Q: What chemical problem does this site pose?

A: The target, the EIIA 2 component of a Fusobacteriaceae phosphoenolpyruvate-dependent sugar phosphotransferase system, mixes hydrophobic side chains with charges of both signs. A binder has to cover the former while leaving the latter paired or solvated. All structures and outcomes here are computed, not measured, with each effect judged from a predicted interface.

Q: The target sequence is: MIRKILKEDNIHLNIESKNKEDIINILANSLEKTGDLVNKNIFIEDIFKRESQGITGLESGLAIPHGKSMGVKNTSLAVARLKHPIEWETLDGDPVDLIVLFAVTLEDKNDTHIKILSKVAGNLAEDENVKFLKEVQDKNEIIKILGKEW

The starting 93-residue minibinder is: GKLERLLAYLQEVKEGLERMIREGMPAVEAKREAYAYLKKLMRIVKDFEFADDIINNMFYQLPMNASIVDALRKIIERVDELKALTREEIAKQ

Predicted structure:
């Protein structure tokens, strides 16, 4: 169930951010407040290490930055929808206004967590789901769309 | 039928991904083309419950692996797994 990895307090709608570093810090602070990180600074370092190794921006304003890190206590997600798009390396060259941050523990052997993360990735690949994620005003609808079953 | 068409398309996906690796396709281009293959595959399989977890895992591999070659190899493994399950479903007819 997606609620095991995505808490409402880690969903941030209609917020301001000036760049990739800023939004990653905002989301990491969020995950720290919900108790999902062991060490925020190590987690942020690992996110930027991953960013330097390849693109995390997809299409249609979506980015899915990723931190598989010893700084993560609980495998979890954080979501931000920005008022204004920011620069990000993307597959289509467009800036991003929807960020789904994946926080993953190094030793997560729980197939259930990986299946949930995989479901989220599949739902984010559907253009209609991304469109709705940018339109809805209710955090519970964000959770429903990301965890949508077939 | 539908399952035989799925099996044929899975082979097409596998061959396309293998070509990307063999030819050393640049990472951004390879990721974009792999997404296109997977999106079409998802449309074909969306009513087949047995395929759900495997397709979702393929989408997970693309953003989560820094190396495009590692991502494509893992996706090919999942394609082979889905081909085997599809053959099993055909055999149940």
């Amino acid at each position: 169930m997606i609620r095991k990895i995505l808490k409402e307090d880690n969903i941030h709608l209609n917020i301001e951010s000036k760049n990739k570093e800023d939004i990653i810090n905002i989301l990491a602070n969020s995950l720290e407040k919900t108790g999902d990180l062991v060490n925020k600074n190590i987690f942020i370092e690992d996110i930027f290490k991953r960013e330097s190794q390849g693109i995390t921006g997809l299409e249609s304003g979506l980015a899915i930055p990723h931190g598989k890190s010893m700084g993560v206590k609980n495998t979890s997600l954080a979501v931000a929808r920005l008022k204004h798009p920011i620069e990000w390396e993307t597959l289509d060259g467009d800036p991003v206004d929807l960020i789904v941050l994946f926080a993953v523990t190094l030793e997560d052997k729980n197939d259930t967590h990986i299946k949930i993360l995989s479901k989220v990735a599949g739902n984010l690949a559907e253009d209609e789901n991304v469109k709705f994620l940018k339109e809805v005003q209710d955090k519970n609808e964000i959770i429903k769309i990301l965890g949508k079953e077939w | 039928g539908k399952l035989e068409r799925l099996l044929a398309y899975l082979q097409e996906v596998k061959e396309g991904l293998e070509r990307m690796i063999r030819e050393g396709m640049p990472a951004v281009e390879a990721k974009r083309e792999a997404y296109a293959y997977l999106k079409k595959l998802m449309r074909i399989v969306k009513d087949f419950e047995f395929a759900d977890d495997i397709i979702n895992n393929m989408f997970y591999q693309l953003p989560m692996n820094a190396s495009i070659v590692d991502a494509l190899r893992k996706i090919i493994e999942r394609v082979d797994e889905l081909k085997a399950l599809t053959r099993e479903e055909i055999a149940k007819q």

Each round is compared with the incumbent, the best design so far. What does the binder replacement Ala66Glu do?

A: Ala66, in a loop, rests against target Arg50 and Gln53. The ranking hardly moves, so alanine stays. Glutamate touches only Gln53 and forms no salt bridge with the arginine.

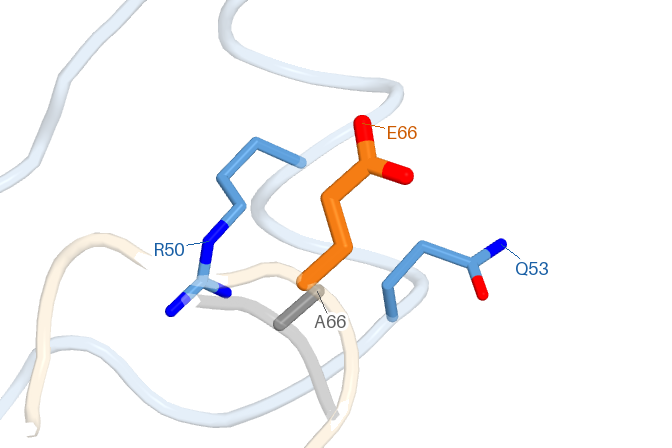
Ala66Glu beside target Arg50 and Gln53, with the old side chain gray, the new one orange and target residues blue. In every panel, a dashed line is a polar contact in that particular model; a bond that most other predictions lack is treated as absent in the text.

Q: What about Lys46Leu?

A: Lys46, in helix 2, only grazes target Trp150. The variant ranks far worse and cannot be placed on the target with confidence. So slight a starting contact does not explain the loss.

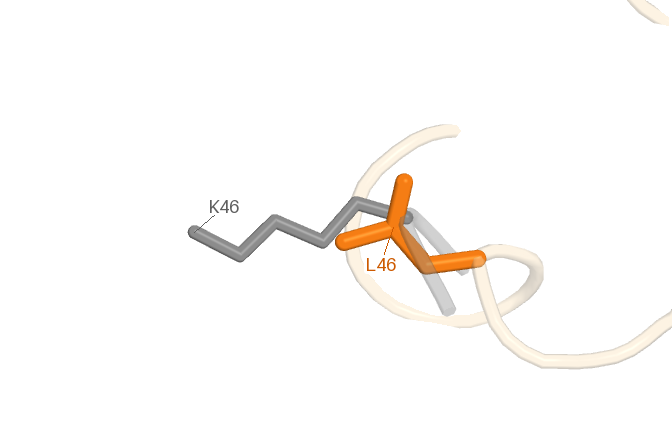
Lys46Leu, with no target residue close enough to draw.

Q: And Arg32Pro?

A: Arg32, also in helix 2, brushes target Leu91. The modelled interface deteriorates. Proline packs against Leu91, but binder Lys39 loses its salt bridge to target Glu59, and binder Met42 leaves target Ala125. Lacking a backbone NH, proline probably distorts the helix carrying both.

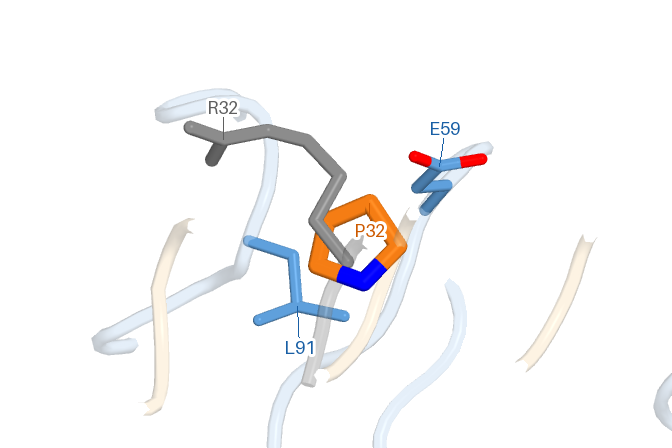
Arg32Pro with target Glu59 and Leu91.

Q: How does Val45Ala fare?

A: Val45, in helix 2, has no consistent target contact. This design ranks better and becomes the incumbent. Alanine just reaches target Trp150; the gain may reflect its smaller size or greater preference for helices.

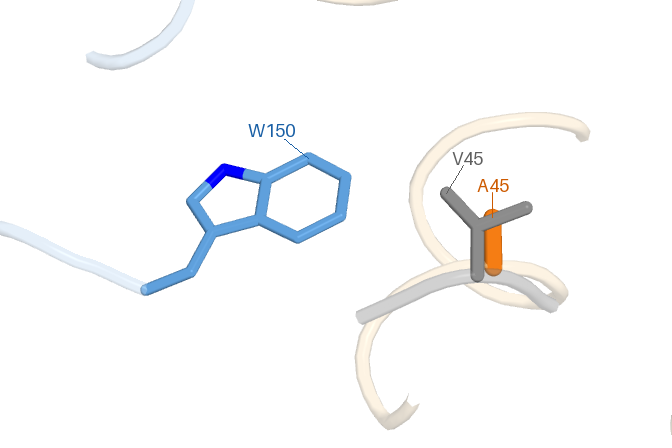
Val45Ala with target Trp150.

Q: With Ala45 in place, what does Lys46Ile do?

A: In this incumbent, Lys46 forms a salt bridge with target Glu126. The modelled interface deteriorates sharply, and no reliable binding arrangement emerges. Two hydrophobic replacements have now fared alike, suggesting that this position needs lysine's charge or flexible, polar reach.

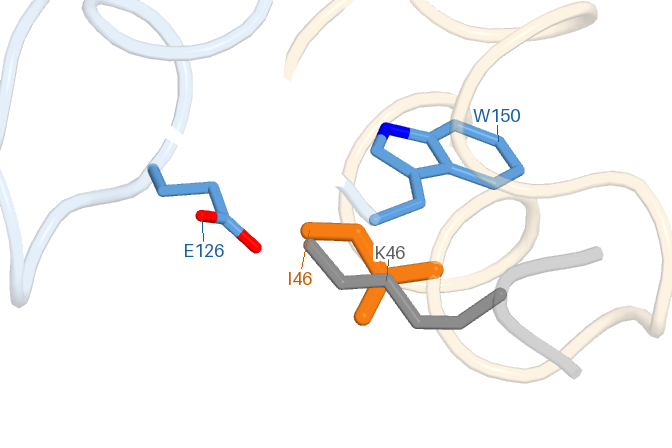
Lys46Ile laid onto the earlier design's pose, with target Glu126 and Trp150.

Q: What happens with Phe48Arg?

A: This loop phenylalanine lightly touches target Trp150. The replacement ranks worse. Arginine touches it just as lightly, and binder Asp52 and Asn56 gain hydrogen bonds to it, but binder Lys46 loses its bridge to target Glu126. The added charge may rearrange this edge of the interface.

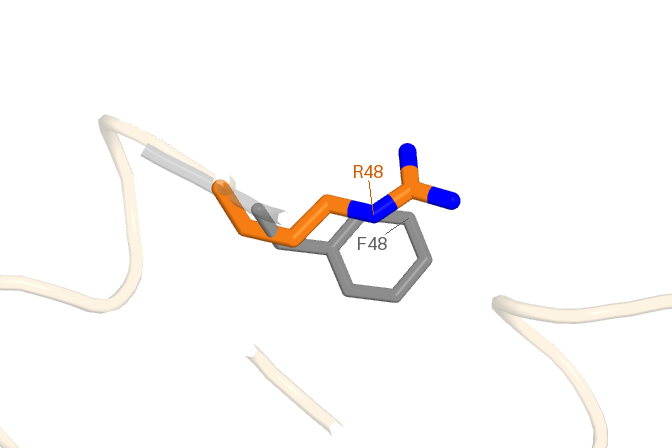
Phe48Arg, with no target residue within drawing range.

Q: And Asp52Leu, in helix 3?

A: Asp52 lies against target Trp150, near the like charge of target Glu149. Leucine ranks far worse. It still meets Trp150, but binder Lys39 and Lys46 lose their bridges to target Glu59 and Glu126, and binder Met42 also parts from Glu126. Hydrophobic bulk here seems to displace helix 2, outweighing any relief of repulsion.

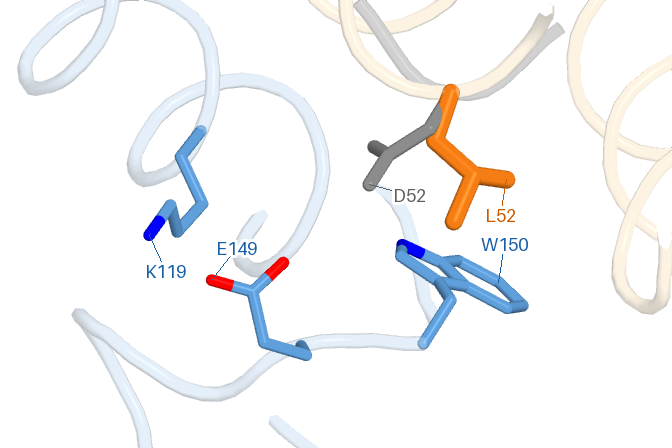
Asp52Leu with target Lys119, Glu149 and Trp150.

Q: What about Asp52Asn?

A: Starting from the same aspartate contacts, the design ranks about level and is not kept. Asparagine packs against target Trp150 and hydrogen-bonds to its backbone. Binder Asn56 also engages Trp150 and binder Met42 reaches target Gly122, but Met42 and Lys46 both lose target Glu126. Gains and losses plausibly cancel.

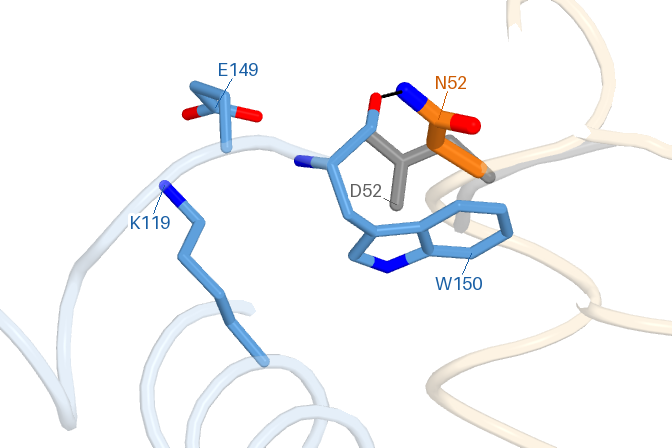
Asp52Asn with target Lys119, Glu149 and Trp150.

Q: How does Met42Leu compare?

A: Met42, in helix 2, covers target Ala125, Glu126 and Trp150. The ranking is essentially unchanged, so methionine stays. Leucine gives up Ala125 but holds the other two, which is apparently enough.

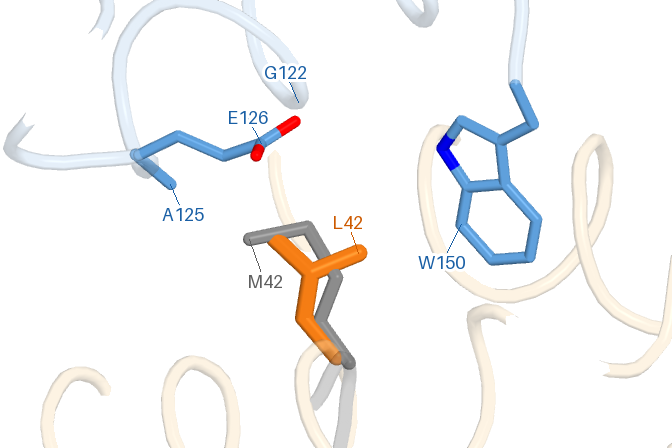
Met42Leu with target Gly122, Ala125, Glu126 and Trp150.

Q: What does Phe59Trp do?

A: Phe59, in helix 3, lies on target Ala121, Gly122 and Ala125, a helical surface whose tiny side chains let a ring approach closely. The modelled interface deteriorates greatly. Tryptophan covers the same residues, but binder Tyr35 loses target Leu91 and binder Lys46 loses its salt bridge. The larger ring may wedge the partners apart elsewhere.

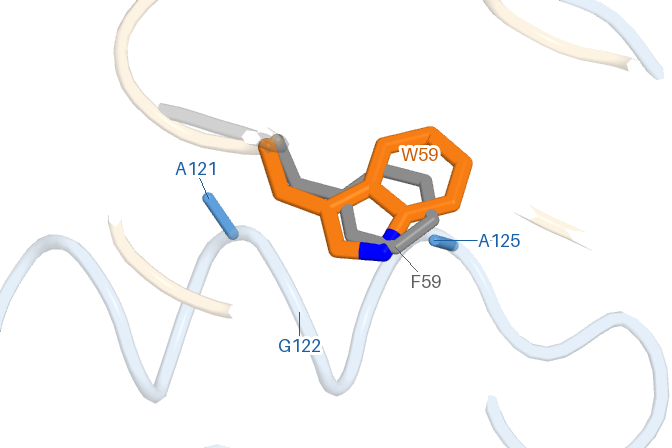
Phe59Trp with target Ala121, Gly122 and Ala125.

Q: And Asp52Gly?

A: The aspartate again starts against target Trp150 and near Glu149. The modelled interface improves, and Gly52 joins Ala45 in the incumbent. Glycine scarcely touches Trp150, but the backbones of binder Lys46 and Phe48 now hydrogen-bond to it. Leucine and asparagine also remove the charge, so the likelier benefit is room for the tryptophan to settle.

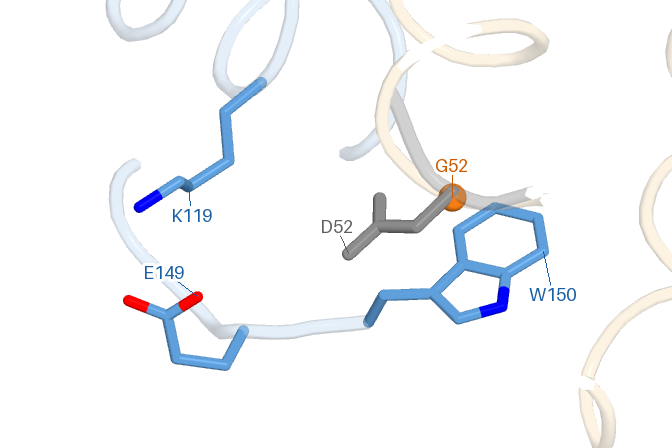
Asp52Gly with target Lys119, Glu149 and Trp150.

Q: What comes of Ala66Gln?

A: Ala66 still sits against target Arg50 and Gln53. This round ends about even, leaving the incumbent in place. Glutamine hydrogen-bonds to Gln53 but, like glutamate, loses Arg50, perhaps an equal trade.

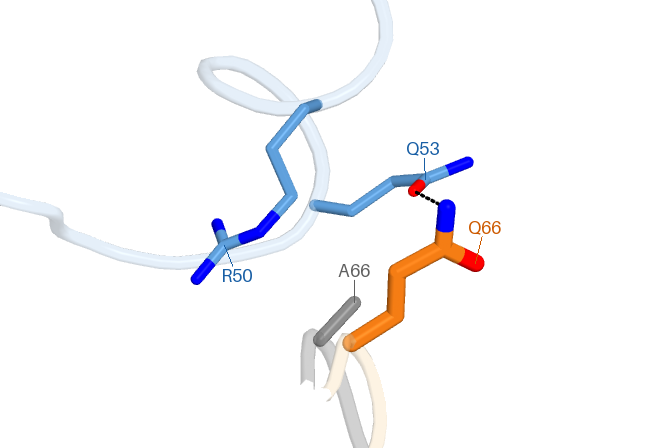
Ala66Gln with target Arg50 and Gln53.

Q: What about Asp53Ser?

A: Asp53, in helix 3, forms a salt bridge with target Lys115. The variant ranks much the same and is not adopted. Serine has no lasting target contact, suggesting that the bridge adds little, as is common when water competes for the charges.

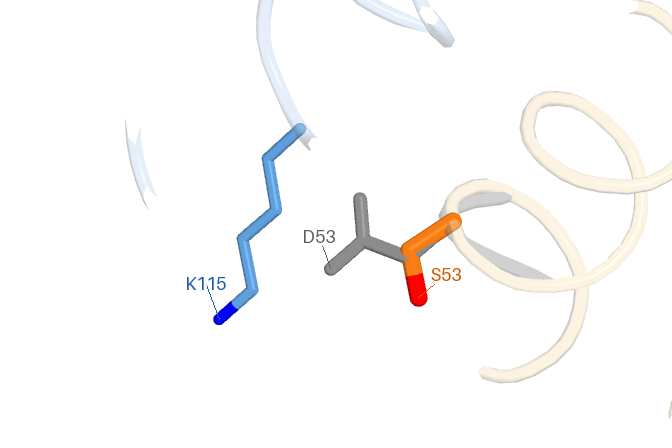
Asp53Ser with target Lys115.

Q: And Ile55Val?

A: Ile55, in helix 3, leans on target Trp150. There is no appreciable change in rank, so isoleucine remains. Valine keeps the contact, so the extra carbon appears dispensable. A backbone hydrogen bond from binder Lys46 to Trp150 disappears, while one from binder Pro63 to target His66 forms.

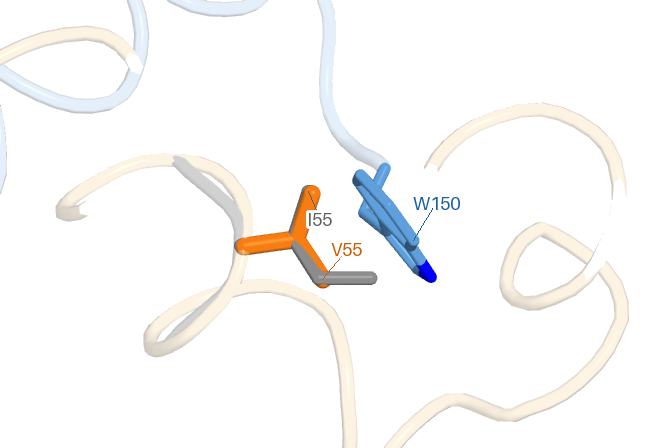
Ile55Val with target Trp150.

Q: How does Pro63Val fare?

A: Pro63, in helix 3, touches target Ile64, and its backbone hydrogen-bonds to target Arg50. Valine ranks better and is carried forward. It makes the same contacts, so they do not explain the gain. Restoring a backbone NH may steady the helix while preserving hydrophobic packing.

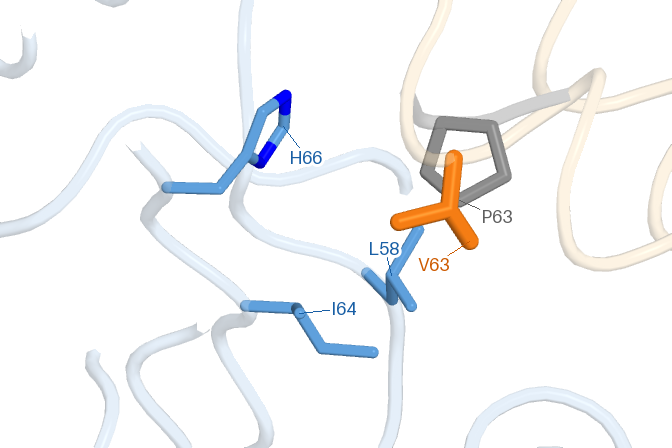
Pro63Val with target Leu58, Ile64 and His66.

Q: What does Asn56Leu do?

A: Asn56, in helix 3, packs against target Ser118 and Lys119. The ranking holds steady, and asparagine stays. Leucine keeps both contacts and adds target Trp150 to no evident benefit.

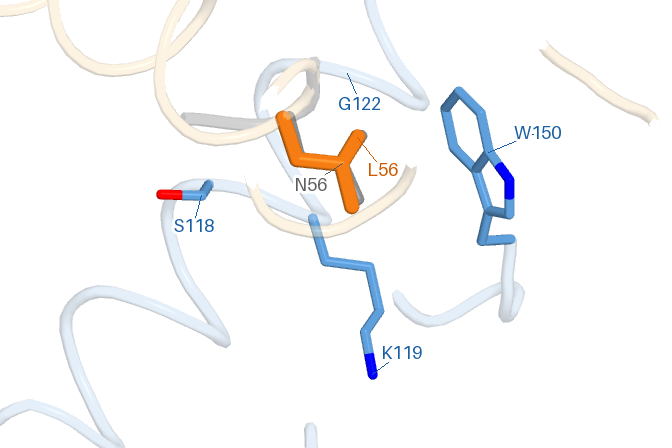
Asn56Leu with target Ser118, Lys119, Gly122 and Trp150.

Q: Which design is best overall?

A: The one combining Val45Ala, Asp52Gly and Pro63Val. It ranks far better than the start, and its interface is predicted with confidence. Its sequence is: GKLERLLAYLQEVKEGLERMIREGMPAVEAKREAYAYLKKLMRIAKDFEFAGDIINNMFYQLVMNASIVDALRKIIERVDELKALTREEIAKQ

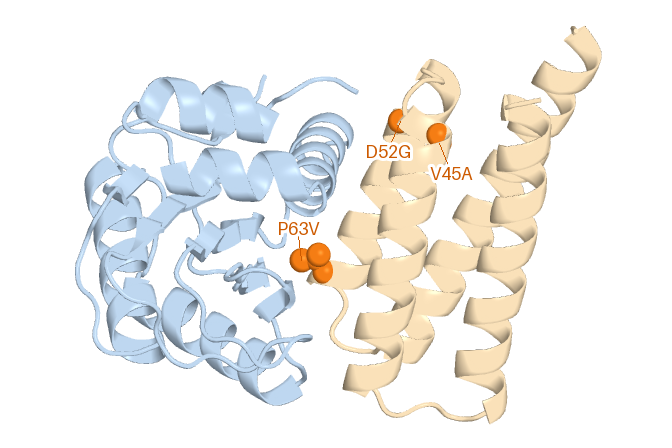
The final complex, with the target pale blue, the binder pale orange and side chains that differ from the start as orange spheres.

Q: What does this target want from a binder?

A: The predictions favor two helices offering hydrophobic packing flanked by charges. On helix 3, Phe59 covers target Ala121, Gly122 and Ala125, and Val63 meets target Ile64. On helix 2, position 46 favors lysine, while position 42 accepts methionine or leucine.

Binder Tyr35, Tyr60 and Met64 cover further hydrophobic surface, including target Leu58, Leu117 and Phe102, and binder Lys39 pairs with target Glu59 and Asp127. These four are never replaced, so their importance is inferred from contacts alone.

Around target Trp150, the predictions favor small binder residues: alanine at 45 and glycine at 52. Binder positions 53, 55, 56 and 66 tolerate the replacements tried. The choices to avoid, as modelled, are leucine or isoleucine at 46, leucine at 52, tryptophan at 59, arginine at 48, and proline at helical positions 32 and 63.